The target is a DUF721 domain-containing protein from Bacteria candidate phyla.

Target sequence: MNERMKNWQVVEKWAEIVGDRIAEHTRATGVDSKNLFVEVDNPMWQSQLFLMKESIIKKIKKYSVNIKDIKFHIASSSRSSEEHV

Starting nanobody, numbered sequentially along the chain: QVKLQESGGGLVQPGESLTLSCAVSVRVSDIYLLGWYRQAPGKQREMVASINSEGLTGYLDSVKGRFTVSRDNTKNTVKLQMNSLKPEDTAIYYCNAIRQVGRKYYIYWGQGTQVTVSS

Computed backbone of the complex, before any changes:
Amino acid sequence: MNERMKNWQVVEKWAEIVGDRIAEHTRATGVDSKNLFVEVDNPMWQSQLFLMKESIIKKIKKYSVNIKDIKFHIASSSRSSEEHV
Amino acid sequence: QVKLQESGGGLVQPGESLTLSCAVSVRVSDIYLLGWYRQAPGKQREMVASINSEGLTGYLDSVKGRFTVSRDNTKNTVKLQMNSLKPEDTAIYYCNAIRQVGRKYYIYWGQGTQVTVSS
């Protein structure tokens, strides 16, 4: 399996890598030579996953050793958050 | 109702250091997640560093080893130590707080402080 196919396998296996709870709030959308791109449905999960990034990268290495970083971006479909005034 | 006030921004030369500080109007121990974001002109706001109530930290890959986030529960402040600054670190830096009450999340932002690293 060439390097691009190994990287794309990470996108396909995202839910297995992170588990169902995280997968409910995220979607792996793409990959380049060293970055995985993940949409997140709200800022709380974005920040939580940011803290877990190194742990997730360790799990990714079972599929691809080339991915060094995960870019978490808020999806256009927003999660509801209430402003506490 | 949580107020955040950043300070410590400025103009520096490459390789120099700055310390950003964020005063928080409530006890930082009551905040679920605290962090720093930055936004350069024409770019989307990006998370730079985050710290939880237990002291676990996370960093944007491009700042690891150069930036350190910390909190001081006594002074109700969150700090970002920025070492070895580069022109690409130029941005407005925002303090961010996420408070969880039950099943709801409340998100607060500071006004931002400008950091400019001359090229």

All structures and binding outcomes described here are computed predictions, and none has been measured.

## Round 1: positions 50 and 106

The nanobody changes from S to V at position 50 and Y to H at position 106. S50, in CDR2, hydrogen-bonds to target S47 and rests against target F50 and L51, while Y106, in CDR3, meets target E83 and H84.

The variant is predicted to perform on par with the starting design, which remains the current lead. V50 keeps the hydrophobic contacts without the hydrogen bond, and H106 has no steady partner. Either both changes matter little or their effects cancel.

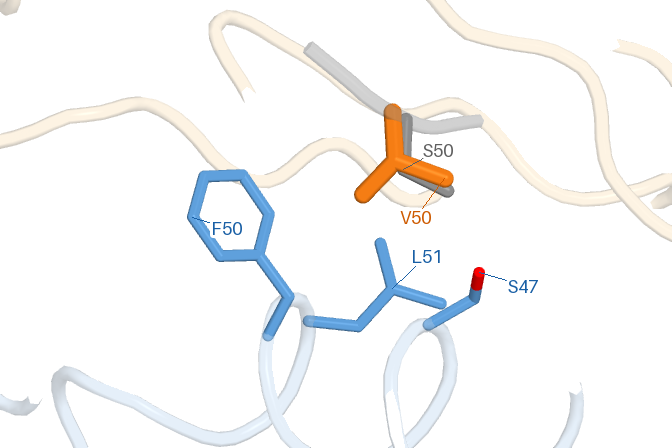
S to V at position 50 beside target S47, F50 and L51, with the old side chain gray, the new one orange and the target's residues blue. The close-ups each come from a single predicted structure, whose polar contacts are dashed; some don't hold up in repeat predictions, and the text doesn't count them.

## Round 2: position 105

Next comes Y to W at position 105 in CDR3, where the tyrosine lies against target M44.

According to the prediction, binding is essentially unchanged, so Y105 stays. The larger ring also reaches target N42, S80 and S81, and binder L56 settles against target L51, but binder S50 loses its hydrogen bond. Extra contact need not mean extra affinity.

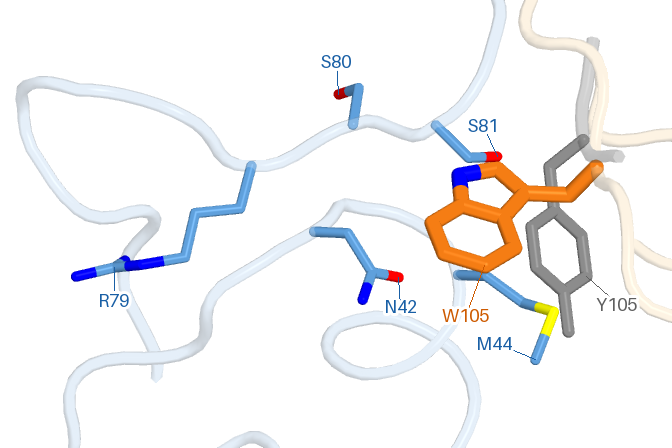
Y to W at position 105, with target N42, M44, R79, S80 and S81.

## Round 3: positions 105 and 107

This round pairs Y to I at position 105 with I to F at position 107. The original residues cover target M44 and P43, respectively.

The modelled variant binds less tightly than the current lead and is dropped. Its placement on the target is too uncertain for contacts to explain the loss.

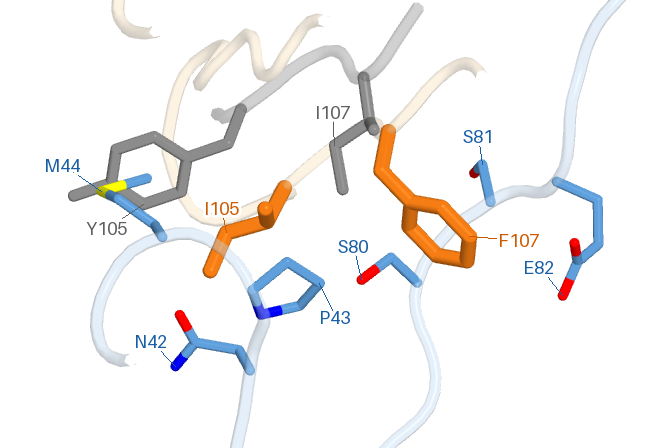
Y to I at position 105 and I to F at position 107, near target N42, P43, M44 and S80 to E82.

## Round 4: position 56

The change is L to K at position 56 in CDR2, where the leucine only grazes target L51.

The computed result suggests no real difference, and the lead stands. K56 hydrogen-bonds to the backbone of target L51, but such a bond at the interface edge may do little more than replace one with water.

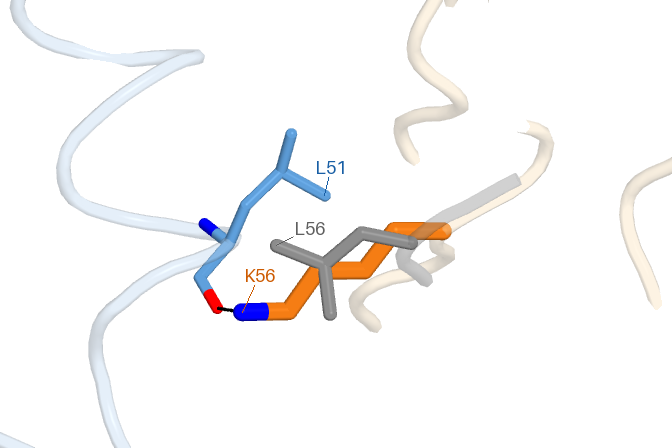
L to K at position 56, beside target L51.

## Round 5: position 103

Here the change is R to S at position 103, a CDR3 site with no lasting target contact.

Predicted binding holds steady, and R103 is retained. The serine does not engage the target either, so this side chain probably contributes little.

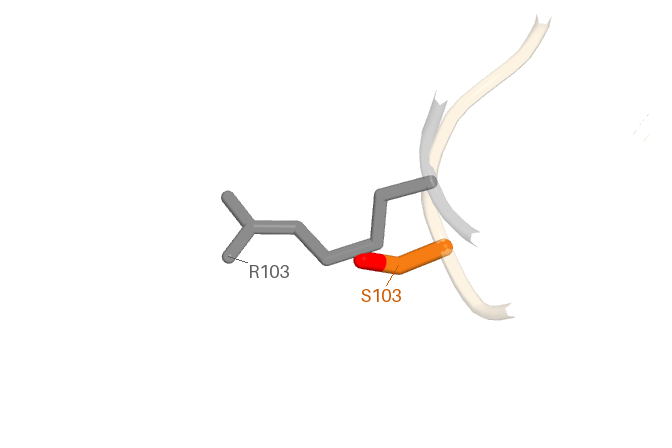
R to S at position 103, with no target residue close enough to draw.

## Round 6: positions 53 and 56

CDR2 takes S to T at position 53 and L to Q at position 56. S53 has no stable partner, and L56 brushes target L51.

The pair neither helps nor hurts predicted binding and is not kept. T53 and Q56 stay just as peripheral, which may explain the tolerance, although binder S50 slips off target L51.

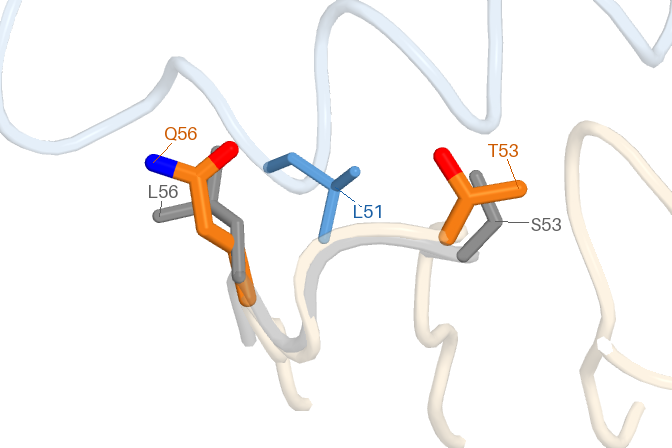
S to T at position 53 and L to Q at position 56, near target L51.

## Round 7: positions 58 and 104

The changes are G to K at position 58 and K to W at position 104. G58, in CDR2, skims target F50 and L51, while K104, in CDR3, lies against target E82.

This variant is expected to perform worse than the current lead and is set aside. No reliable binding arrangement emerges. Crowding at 58 or the lost positive charge near target E82 could be responsible, but both are guesses.

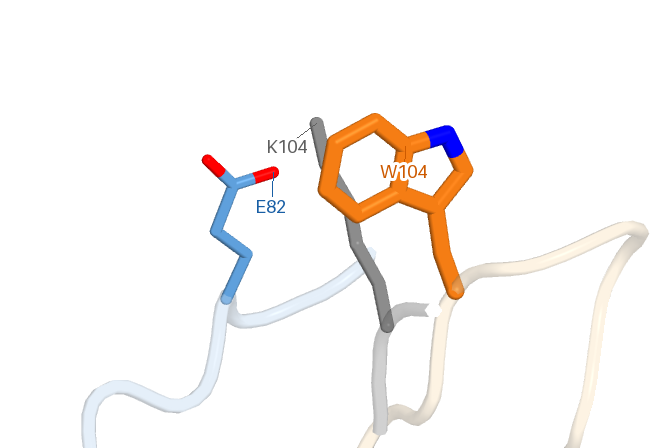
K to W at position 104 near target E82, with the variant laid onto the earlier design's pose.

## Round 8: positions 50 and 56

This round combines S to L at position 50 with L to K at position 56. S50 meets target S47, F50 and L51, hydrogen-bonding to the first, and L56 grazes target L51.

According to the prediction, the variant binds better, and it becomes the current lead. Binder L50 nestles against target S47 and F50, while K56 remains marginal. Since K56 alone made no difference, leucine is the likelier contributor, perhaps filling this largely hydrophobic helical surface better than serine or the shorter valine.

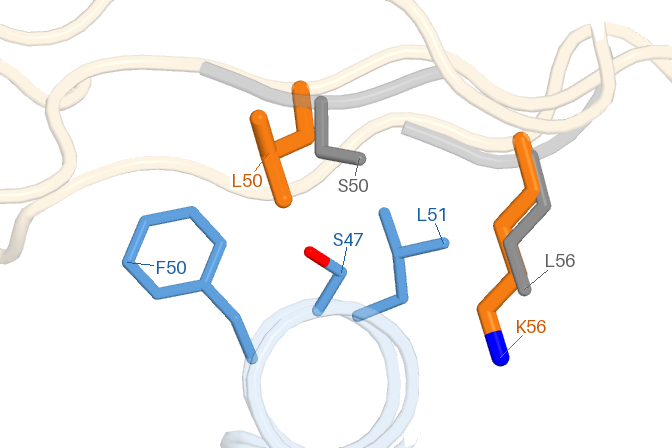
S to L at position 50 and L to K at position 56, with target S47, F50 and L51.

## Round 9: position 58

The new lead takes G to N at position 58, where glycine lightly touches target F50 and L51.

Modelled binding is weaker, so glycine stays. N58 presses against both residues and hydrogen-bonds to target E54 and the backbone of target F50. However, binder Y59 loses its backbone hydrogen bond to target K53, and binder D61 leaves target D69 and sits near the like-charged target E54. Making room for a side chain seems to disturb the neighbors.

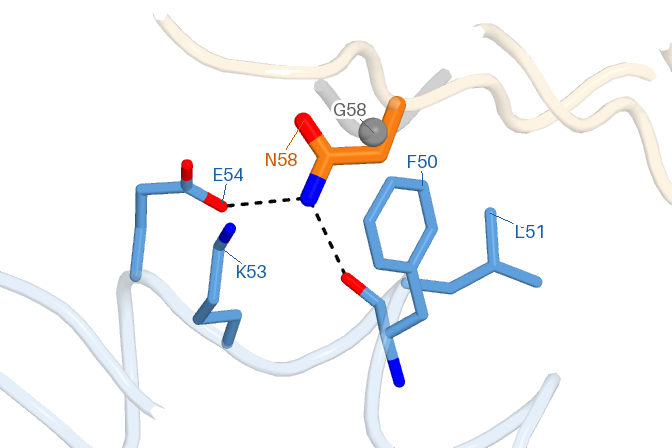
G to N at position 58, with target F50, L51, K53 and E54.

## Round 10: positions 100 and 107

CDR3 takes Q to K at position 100 and I to A at position 107. Q100 brushes target M44, and I107 sits against target P43.

The prediction points to a loss in affinity, and the pair is dropped. Neither new residue holds a steady contact, and binder L33 loses target L51. Alanine may be too short to cover the proline, though the lysine could share the blame.

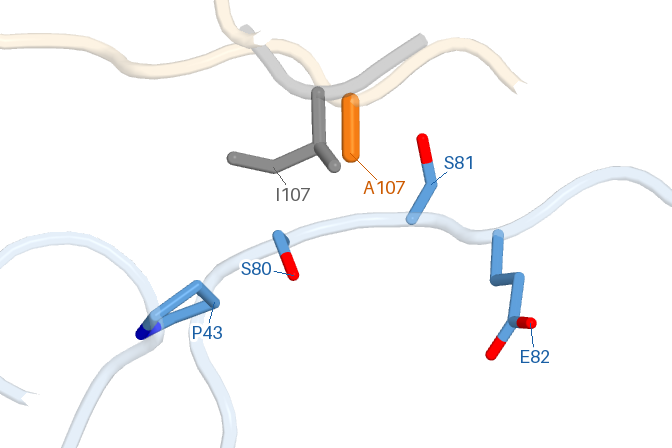
I to A at position 107, with target P43, S80, S81 and E82.

## Round 11: positions 57 and 105

The changes are T to L at position 57 and Y to L at position 105. T57, in CDR2, skims target L51, and Y105 covers target M44.

Predicted binding deteriorates, leaving the lead unchanged. Both leucines keep the old contacts, while binder K56 gains target L51 and binder L33 loses it. Position 105 may prefer an aromatic ring beside methionine, which fits the tryptophan and isoleucine variants, but neither ringless residue has been tested alone.

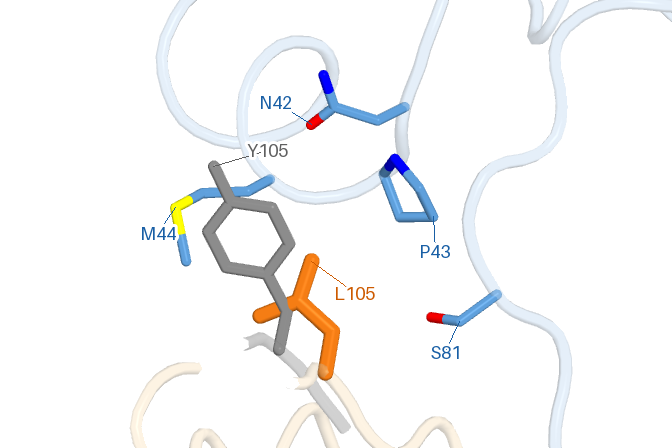
Y to L at position 105, with target N42, P43, M44 and S81.

## Round 12: positions 32 and 107

This round joins Y to T at position 32 with I to V at position 107. Y32, in CDR1, contacts target M44 and hydrogen-bonds to target Q48, while I107 rests on target P43.

The pair helps predicted binding, and both changes enter the lead. T32 only grazes target M44, V107 keeps target P43, and binder L33 loses target L51. Binder I98 and Y105 now reach target P43 too, and Y105 adds target N42. The smaller side chains may let CDR3 settle closer, though their separate roles are unknown.

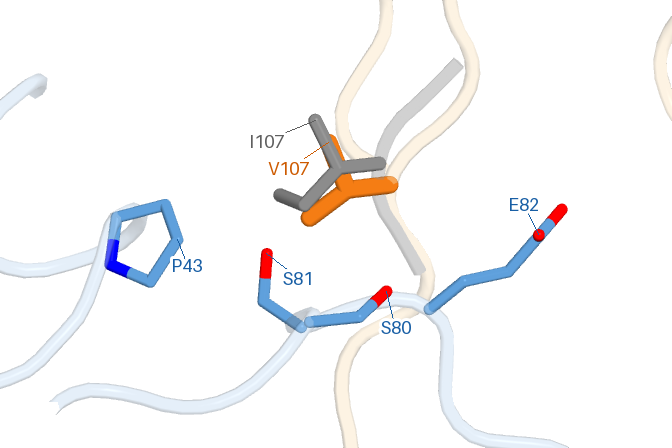
I to V at position 107, with target P43, S80, S81 and E82.

## Round 13: positions 52 and 58

CDR2 takes N to V at position 52 and G to A at position 58. N52 lies against target L51, and G58 skims target F50 and L51.

The variant is predicted to perform worse than the current lead and is discarded. V52 keeps its contact, A58 leans more firmly on both target residues, and binder L50 gains target L51. These contacts do not explain the loss, but every variant replacing G58 has fared worse.

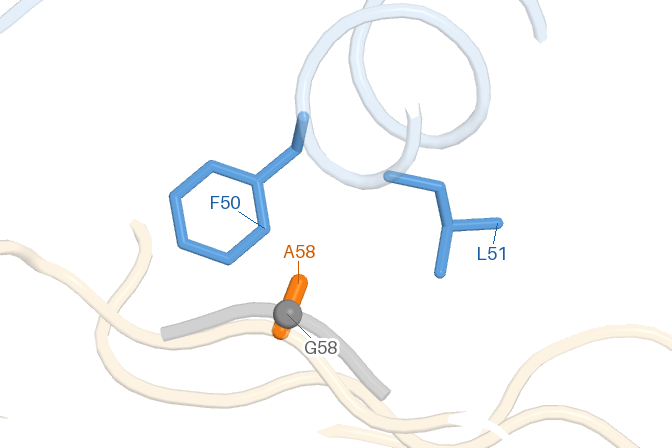
G to A at position 58, beside target F50 and L51.

## Round 14: position 107

The single change is V to Y at position 107, where valine contacts target P43.

According to the prediction, the variant binds less well, so valine stays. Y107 keeps target P43 and hydrogen-bonds to the backbone of target M44, and binder L33 regains target L51. Yet binder I98, Q100 and Y105 lose target P43, M44 and N42, respectively. The bulky ring probably wedges the rest of CDR3 away.

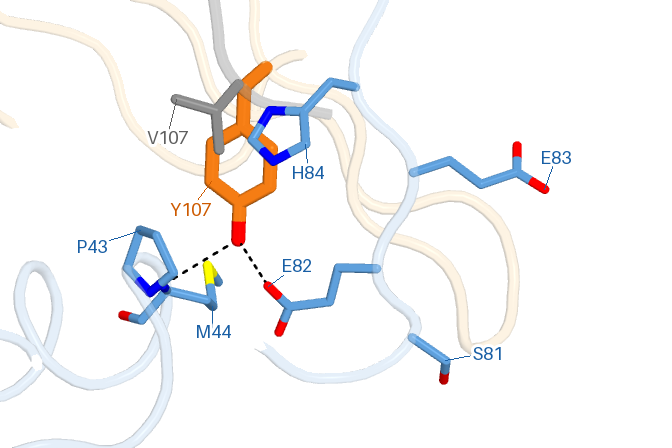
V to Y at position 107, with target P43, M44 and S81 to H84.

## Round 15: positions 98 and 107

CDR3 takes I to Y at position 98 and V to H at position 107. Both original residues contact target P43, and I98 also meets target M44.

Modelled binding is far weaker than the lead's, and neither change is kept. Y98 holds only target M44, H107 just brushes target V85, and binder Y105 also leaves target P43. Farther off, binder Y59 and D61 lose target K53 and D69. Together, the rings may be too large for the snug fit around the proline.

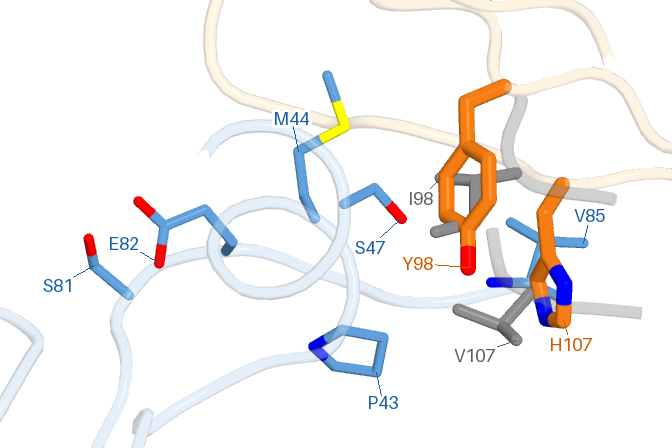
I to Y at position 98 and V to H at position 107, with target P43, M44, S47, S81, E82 and V85.

## Round 16: position 33

The change is L to Y at position 33 in CDR1, where leucine rests against target S47.

The prediction indicates a gain in affinity, and this variant becomes the lead. Y33 spans target M44, S47 and L51. Binder L50 also gains target L51, while binder M47 gives up target S47. The broad ring likely succeeds by covering successive turns of the target helix.

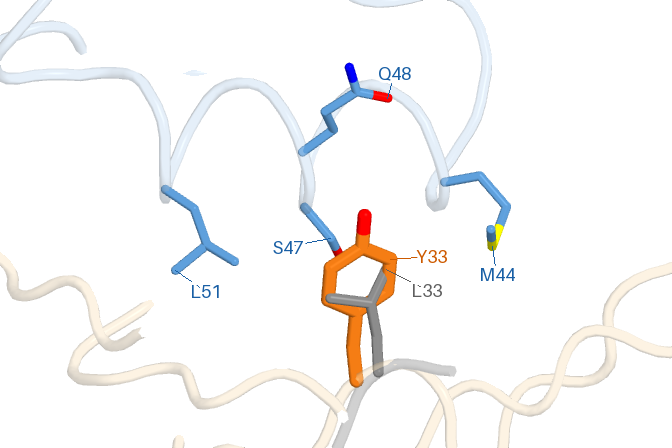
L to Y at position 33, with target M44, S47, Q48 and L51.

## Round 17: positions 33 and 108

The changes are Y to K at position 33 and Y to R at position 108. Y33 covers target M44, S47 and L51, and Y108, in CDR3, lies against target H84.

Predicted binding declines, so both tyrosines stay. K33 keeps target S47 and L51 and hydrogen-bonds to target Q48, but loses target M44. R108 only grazes target V85, and binder K56 slips off target L51. Flexible, charged side chains may replace these flat rings poorly, though either change could dominate.

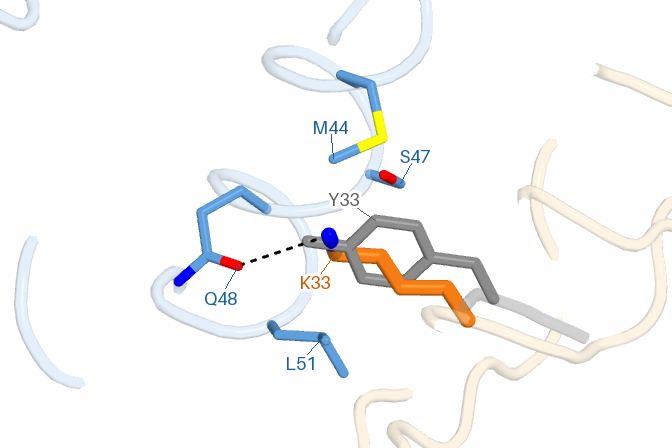
Y to K at position 33, with target M44, S47, Q48 and L51.

## What the predictions favor

The best design comes from round 16 and carries T32, Y33, L50, K56 and V107. It is predicted to bind far better than the starting nanobody, with a confidently modelled interface.

Final sequence: QVKLQESGGGLVQPGESLTLSCAVSVRVSDITYLGWYRQAPGKQREMVALINSEGKTGYLDSVKGRFTVSRDNTKNTVKLQMNSLKPEDTAIYYCNAIRQVGRKYYVYWGQGTQVTVSS

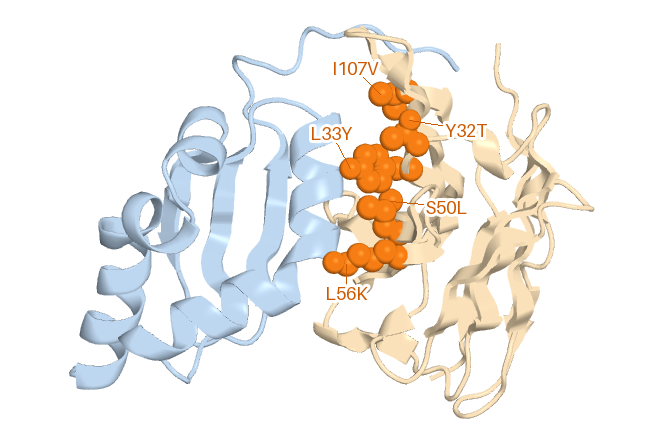
The whole final complex, with the target pale blue, the binder pale orange and the side chains that differ from the start as orange spheres.

The predictions favor close, mostly hydrophobic coverage of the target's helical face from P43 to L51. On the binder, that means an aromatic ring at 33 spanning target M44, S47 and L51, and leucine at 50, beside framework M47, against target F50. Around target P43 and M44, they favor compact branched side chains at binder 98 and 107, and probably an aromatic at 105.

At the edges, binder Y59 makes a backbone hydrogen bond to target K53, D61 bonds to target D69, and K64 forms a salt bridge with target E54. Binder V107 pairs backbone to backbone with target H84, which Y106 and Y108 also contact. Binder positions 53, 56 and 103 appear tolerant of the substitutions tried.

The predictions argue against replacing binder G58, placing a ring at 107, and probably shrinking 107 to alanine. Above all, they disfavor gaining a hydrogen bond at the cost of the neighboring residues' fit.